Reading a nanobody interface with FlbD, mutant by mutant

The target is the bacterial flagellar protein FlbD, and the binder is a 119-residue nanobody. All structures and binding outcomes here come from computational prediction, with none measured experimentally.

Target sequence: MILLTRINGEAFALNPDLIERVEETPDTHITLVDGKHLMVTESLNDVIDAIRRDRATVLALASEVADEVIAADDPEDPNVVPLTTRR

Starting nanobody: QVQLVESGGGLVQAGGSLRLSCGASGTDYDIYRWGWYRQASGKQRELVASISSKGRITYADSVKGRFTISRDNAKNTVYLQMNSLKPEDTAVYYCKAYTEYDGYDYDYWGQGTQVTVSS

Here is the predicted structure of the unmutated complex.
Amino acid sequence: MILLTRINGEAFALNPDLIERVEETPDTHITLVDGKHLMVTESLNDVIDAIRRDRATVLALASEVADEVIAADDPEDPNVVPLTTRR
Amino acid sequence: QVQLVESGGGLVQAGGSLRLSCGASGTDYDIYRWGWYRQASGKQRELVASISSKGRITYADSVKGRFTISRDNAKNTVYLQMNSLKPEDTAVYYCKAYTEYDGYDYDYWGQGTQVTVSS
């Protein structure tokens, strides 16, 4: 979700996956995948930066979560016994 | 279906005045914001003045103190009083209306009116 401000002044959160295109003519127009429009106070570059930061944050969290899962499956943990046969 | 019609443009000598008008037809929705934009030959369209339904007004620095925007909600009309005109004010002037329906924005442009300021 990215935080934006309607040109009428109202703040809202937008799912960036719903954005088809963003244009500055000269107002910033967001066209959604269903053809509807939102006009925002942010510049074209501000919207682009917001989307990039949102994606970067998701990727950083995904990497952090993956590291936690790997640590939990550490085979040297004495509480984890493999299902493979022993000798 | 929404139509904006500008009027009031023309040729005027430097130092003179013009009053632009723009009326909207074909919409049942309140216009929450009006804008006047201008485009000189070979240049990008730029905001000159805007006015919201709550009366907030914005002017480009180049026109402050010389231009006055106003609106008449009963007539669905916006005005631009242009005083102390300079040759650099020469451009096609466009009005823009902003409406909202069901949380989404819609905007409409007029066809433009030529303003020419001779020295």

Residues are numbered sequentially along each chain, without an antibody numbering scheme. The starting design, our first baseline, meets the target mainly through CDR3. There, D105 forms a salt bridge with target R6, pairs backbones with target H37, hydrogen-bonds to the backbone of target M39 and packs against target L38 and M39. Beside it, G103 makes a backbone hydrogen bond to target R6, Y104 rests on target K36, and D107 hydrogen-bonds to target H29 while touching M39.

Target D27, in a loop, forms a salt bridge with the nanobody's K96 and hydrogen bonds with its Y98 and framework Y37. The nanobody's Y37 and W109 lie against target P26, while Y98 and the CDR1 residues Y32 and R33 cover target I7.

Mutant 1. G103→D, Y104→D and D107→A together rank far worse than the baseline. No reliable pose emerges, so new contacts cannot be read. The substitutions put two more acids into CDR3, remove the ring on target K36 and delete the side chain bonded to target H29, but their effects cannot be separated.

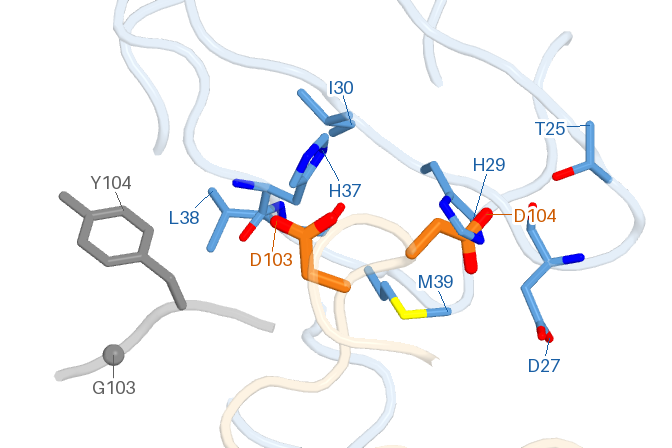
G103→D and Y104→D overlaid on the baseline pose near target H37, L38 and M39, with old side chains gray, new ones orange and target residues blue. These views use one predicted model apiece and draw its polar contacts as dashes; the text goes by what most predictions agree on, which may be fewer bonds.

Mutant 2. G103→N is predicted to diminish binding. The backbone hydrogen bond to target R6 survives, and the nanobody's E100 gains one to target N8. The asparagine side chain finds no partner of its own, though the contacts do not really explain the decline.

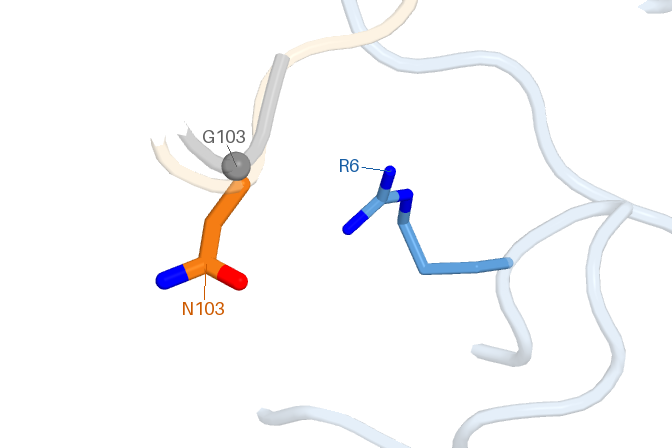
G103→N beside target R6.

Mutant 3. With T58→Y, Y104→D and D107→G, computed binding goes down sharply. Position 58, in CDR2, has no lasting target contact before or after. D104 still touches target K36 and adds a hydrogen bond to the target H37 backbone, but G107 loses target H29 and only grazes M39. The blame cannot be assigned to one substitution.

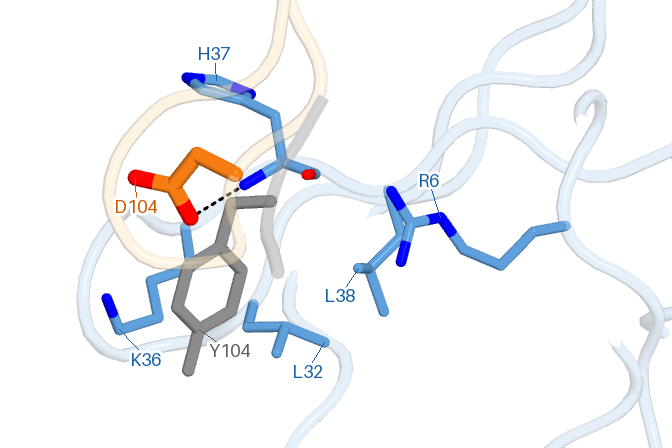
Y104→D with target L32, K36, H37 and L38.

Mutant 4. K96→Y, E100→D and G103→E are predicted to be severely damaging as a set. The complex is too uncertain to interpret. Tyrosine cannot reproduce the salt bridge from K96 to target D27, which is one plausible cause, whereas E100 had only brushed target R6.

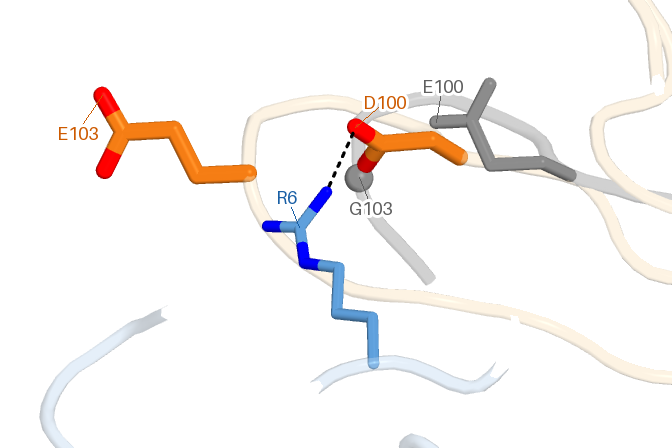
G103→E and E100→D near target R6.

Mutant 5. D107→P is predicted to be tolerated, ranking about level with the baseline, and is not kept. Proline gives up the hydrogen bond to target H29 and most contact with M39. Elsewhere, the nanobody's W109 leaves target P26 and its E100 gains a salt bridge with target R6. The aspartate therefore seems dispensable.

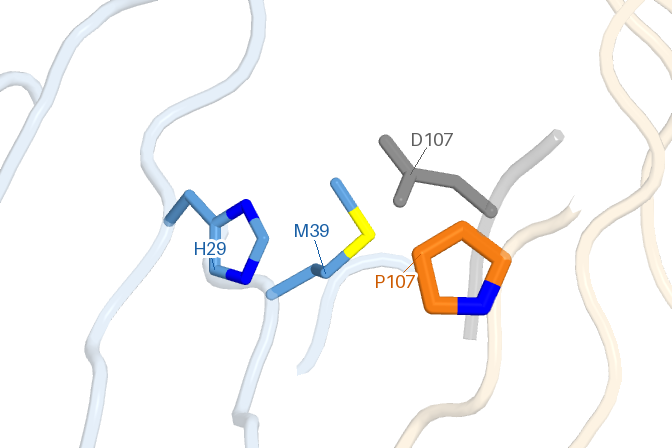
D107→P with target H29 and M39.

Mutant 6. G103→W is predicted to boost binding and becomes the baseline. The backbone still bonds to target R6, and the indole now packs against target F12 and L38. A large ring probably helps by covering hydrophobic surface that neither glycine nor the small, polar asparagine reaches.

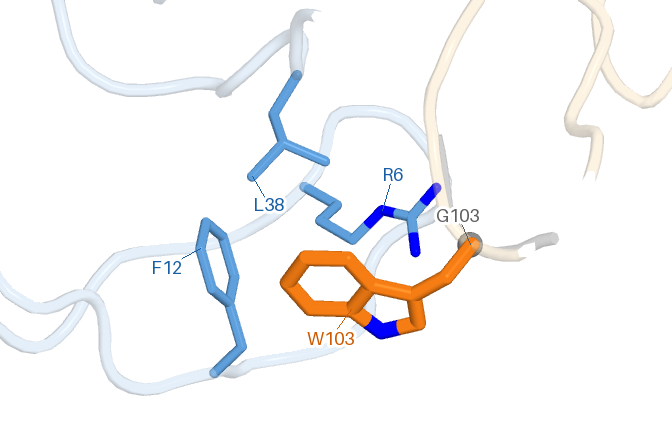
G103→W with target R6, F12 and L38.

Mutant 7. The combination Y98→F, W103→Y and D107→W ranks better, and all three are carried into the new baseline. F98 loses the hydrogen bond to target D27 but still packs on I7, D27 and M39. Y103 keeps its backbone bond and lies against target R6 and L38, leaving F12. W107 trades a hydrogen bond for packing across target H29, H37 and M39. That broader coverage may well help, but no substitution can take sole credit.

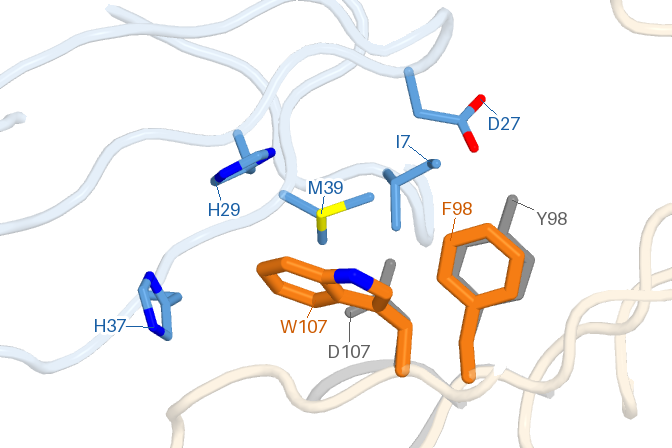
Y98→F and D107→W with target I7, D27, H29, H37 and M39.

Mutant 8. K96→A alone sends computed binding steeply down. Alanine cannot form the salt bridge with target D27, and no dependable pose remains. This suggests that the charge pair anchors the interface, and it fits the result of mutant 4.

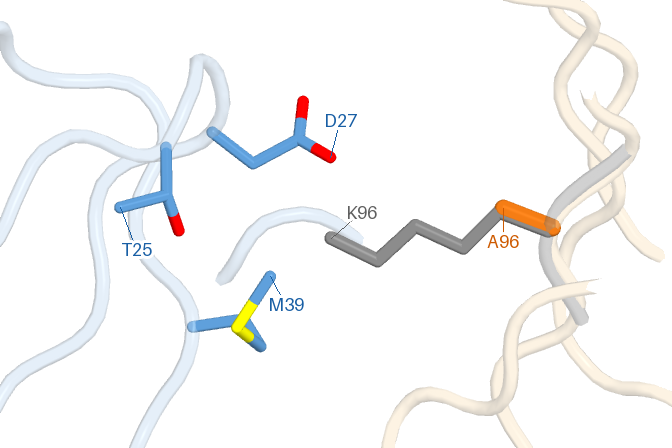
K96→A overlaid on the baseline pose near target T25, D27 and M39.

Mutant 9. D105→E ranks far worse. Glutamate retains the salt bridge with target R6 and the bond to the M39 backbone, but loses backbone pairing with H37 and packing on M39. The nanobody's Y103 also stops packing on target R6 and L38. One extra methylene apparently pushes the loop out of place, even with the charge preserved.

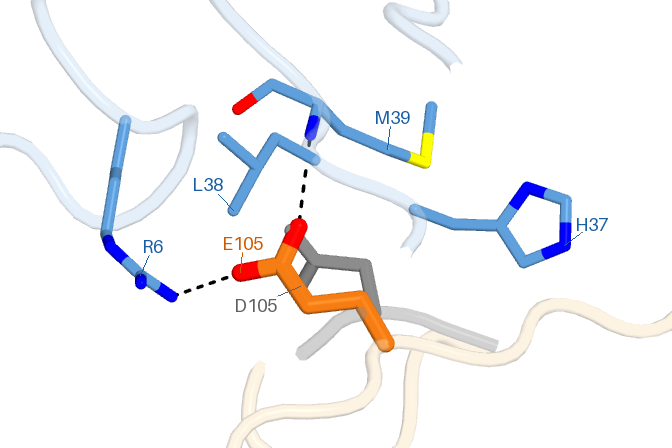
D105→E with target R6, H37, L38 and M39.

Mutant 10. D105→S is predicted to be highly damaging. Serine is small and polar but has no charge to pair with target R6, and the nanobody is no longer placed with confidence. Taken with the glutamate result, this implies that the site needs both aspartate's charge and its short reach.

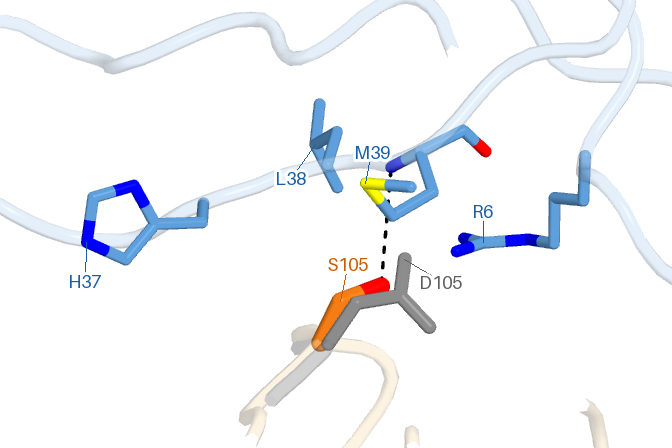
D105→S with target R6, H37, L38 and M39.

Mutant 11. Computed binding goes down with Y104→D. The baseline tyrosine packs on target K36 and L38, while aspartate keeps K36, loses L38 and bonds to the H37 backbone. The nanobody's D102 gains a salt bridge and a backbone hydrogen bond with target K36, but Y103 loses its backbone bond to target R6. The new polar contacts seem a poor exchange for the ring.

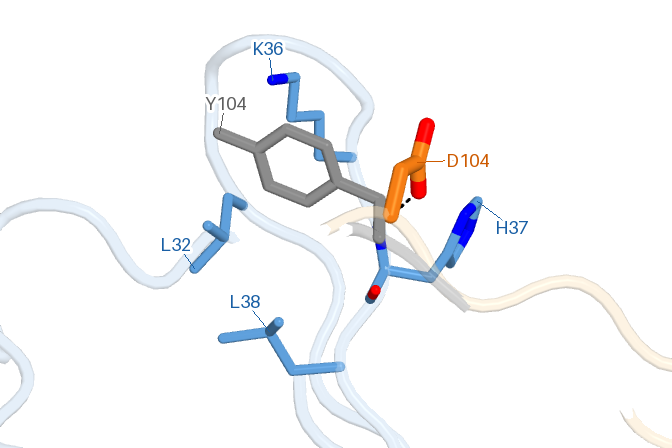
Y104→D with target L32, K36, H37 and L38.

Mutant 12. F98→R, Y104→W and D105→G rank far worse, with no credible pose. Glycine removes the carboxylate that meets target R6, and arginine puts a charge where a ring lay against target I7 and M39. Either could be costly, so this says little about tryptophan at 104.

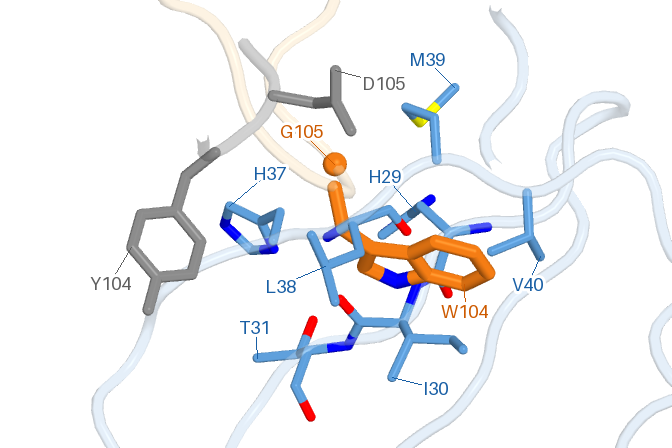
Y104→W and D105→G overlaid on the baseline pose near target H37, L38 and M39.

Mutant 13. Y104→R is predicted to diminish binding greatly. Arginine still touches target K36, bringing two positive charges together, and loses L38. The neighboring Y103 gives up its contacts with target R6 and L38. Repulsion may add to the cost of losing the ring, which would fit the milder decline with aspartate.

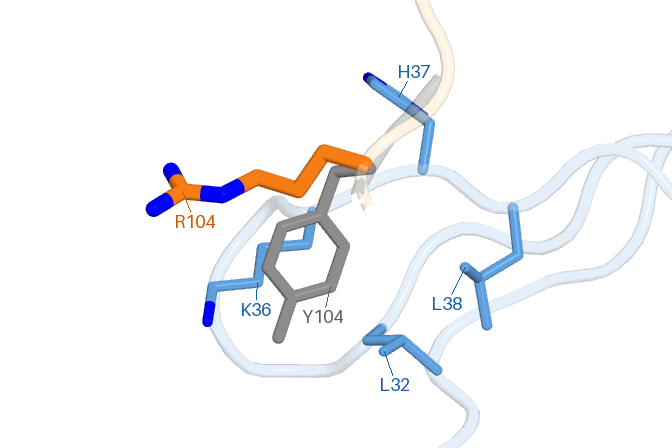
Y104→R with target L32, K36, H37 and L38.

Mutant 14. R33→V, R56→K and Y104→E bring a large fall in computed binding. V33 packs on target I7 and adds N8, while position 56 stays peripheral. E104 keeps target K36 but loses L38, and Y103 again lets go of target R6 and L38. New salt bridges, from nanobody K54 to target E10 and nanobody D102 to target K36, do not compensate. The pattern resembles mutant 13, although position 104 is not isolated here.

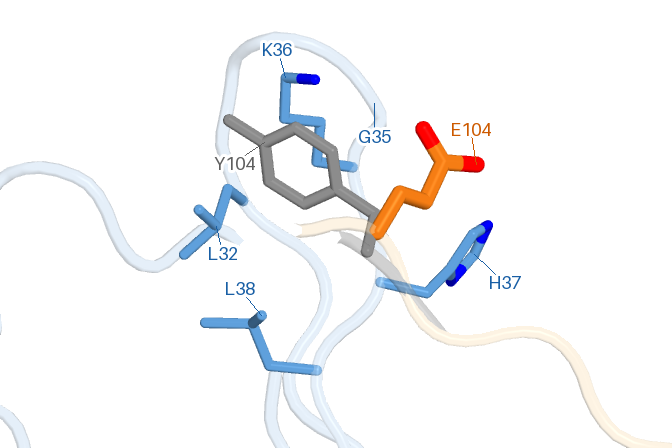
Y104→E with target L32, K36, H37 and L38.

Mutant 15. Combining R33→K, F98→I and Y104→K is predicted to be very damaging. Without a trustworthy pose, the cause is open. Two contacting rings disappear, and lysine at 104 could repel target K36, as arginine may have done.

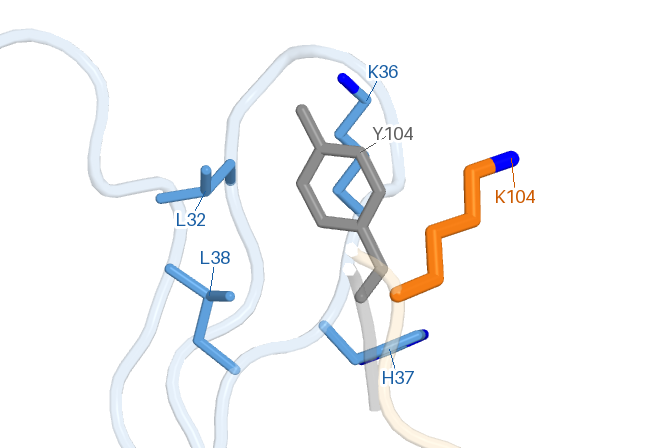
Y104→K with target L32, K36, H37 and L38.

Mutant 16. R33→K, D105→P and W107→Y rank far below the baseline, and the binding mode is unresolved. Proline has neither a charge for target R6 nor a backbone NH for strand pairing. It is the natural suspect, though the other two substitutions may contribute.

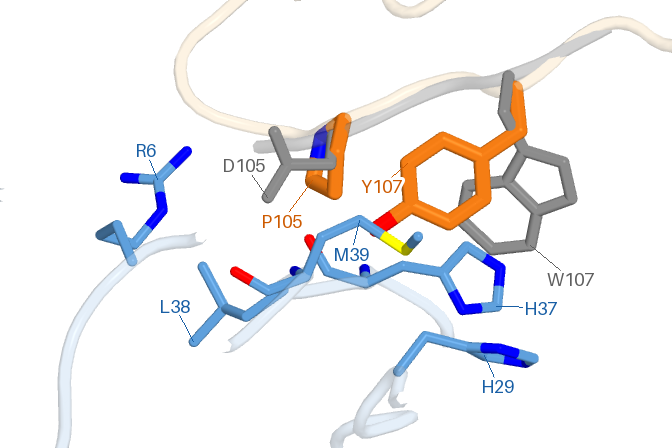
D105→P and W107→Y overlaid on the baseline pose near target R6, H29, H37 and M39.

Mutant 17. With R56→W, F98→Y and D105→E, computed binding drops heavily. No convincing pose is found. Tyrosine at 98 merely restores the starting residue, and R56 hardly touched the target. Glutamate at 105, very costly by itself in mutant 9, could account for the result.

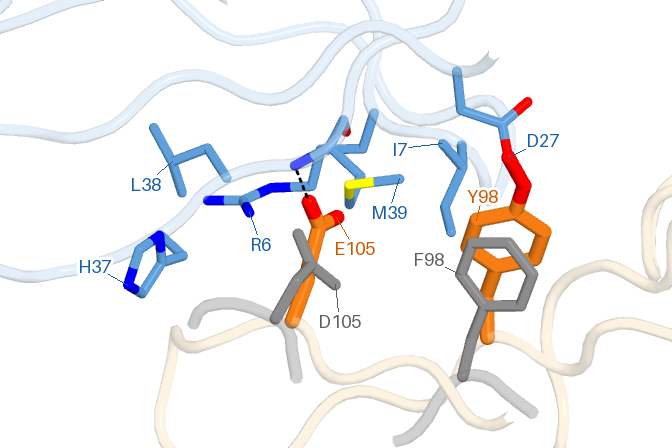
D105→E and F98→Y with target R6, I7, D27, H37 and M39.

Mutant 18. R56→H, K96→L and W107→S rank far worse and leave the pose uncertain. Leucine cannot pair with the charge of target D27, and serine is too small to span target H29, H37 and M39. Losing K96 may be enough, judging by mutant 8.

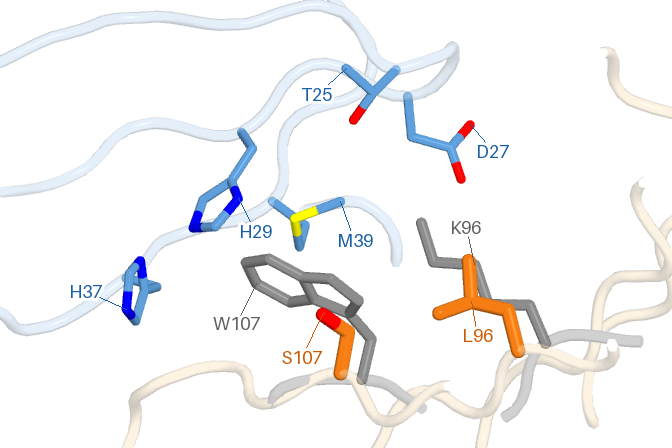
K96→L and W107→S with target D27, H29, H37 and M39.

The best design overall is mutant 7, which differs from the start by Y98→F, G103→Y and D107→W. It ranks far better than the starting nanobody, and its interface is predicted with confidence.

Final nanobody: QVQLVESGGGLVQAGGSLRLSCGASGTDYDIYRWGWYRQASGKQRELVASISSKGRITYADSVKGRFTISRDNAKNTVYLQMNSLKPEDTAVYYCKAFTEYDYYDYWYWGQGTQVTVSS

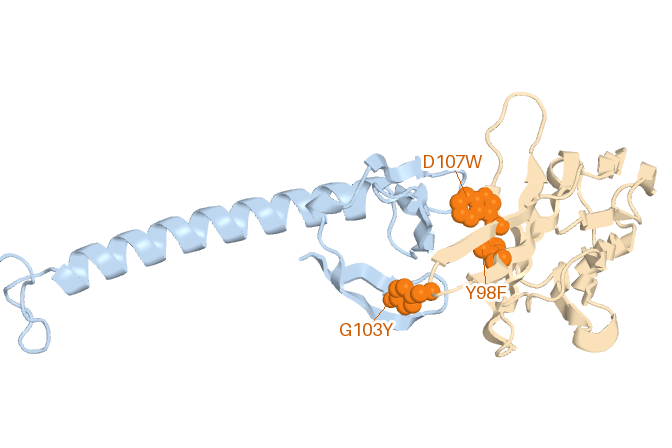
The final complex, with the target pale blue, the nanobody pale orange and the side chains that differ from the start as orange spheres.

Against FlbD, the predictions favor two charged anchors on the binder: lysine at 96 for target D27, and aspartate at 105 for target R6, with the loop held close to the strand carrying target H37 to M39. Around these they favor aromatic packing. Position 103 suits tryptophan or tyrosine against target L38, and position 104 suits tyrosine across target K36 and L38. The best design also has phenylalanine at 98 on target I7 and M39, and tryptophan at 107 over target H29, H37 and M39, although those two were introduced together with Y103.

The predictions argue against removing either anchor, lengthening D105 even to glutamate, placing asparagine at 103, or replacing Y104 with a charged residue, particularly arginine. Extra hydrogen bonds and salt bridges elsewhere do not appear to make up for disturbing this CDR3 core.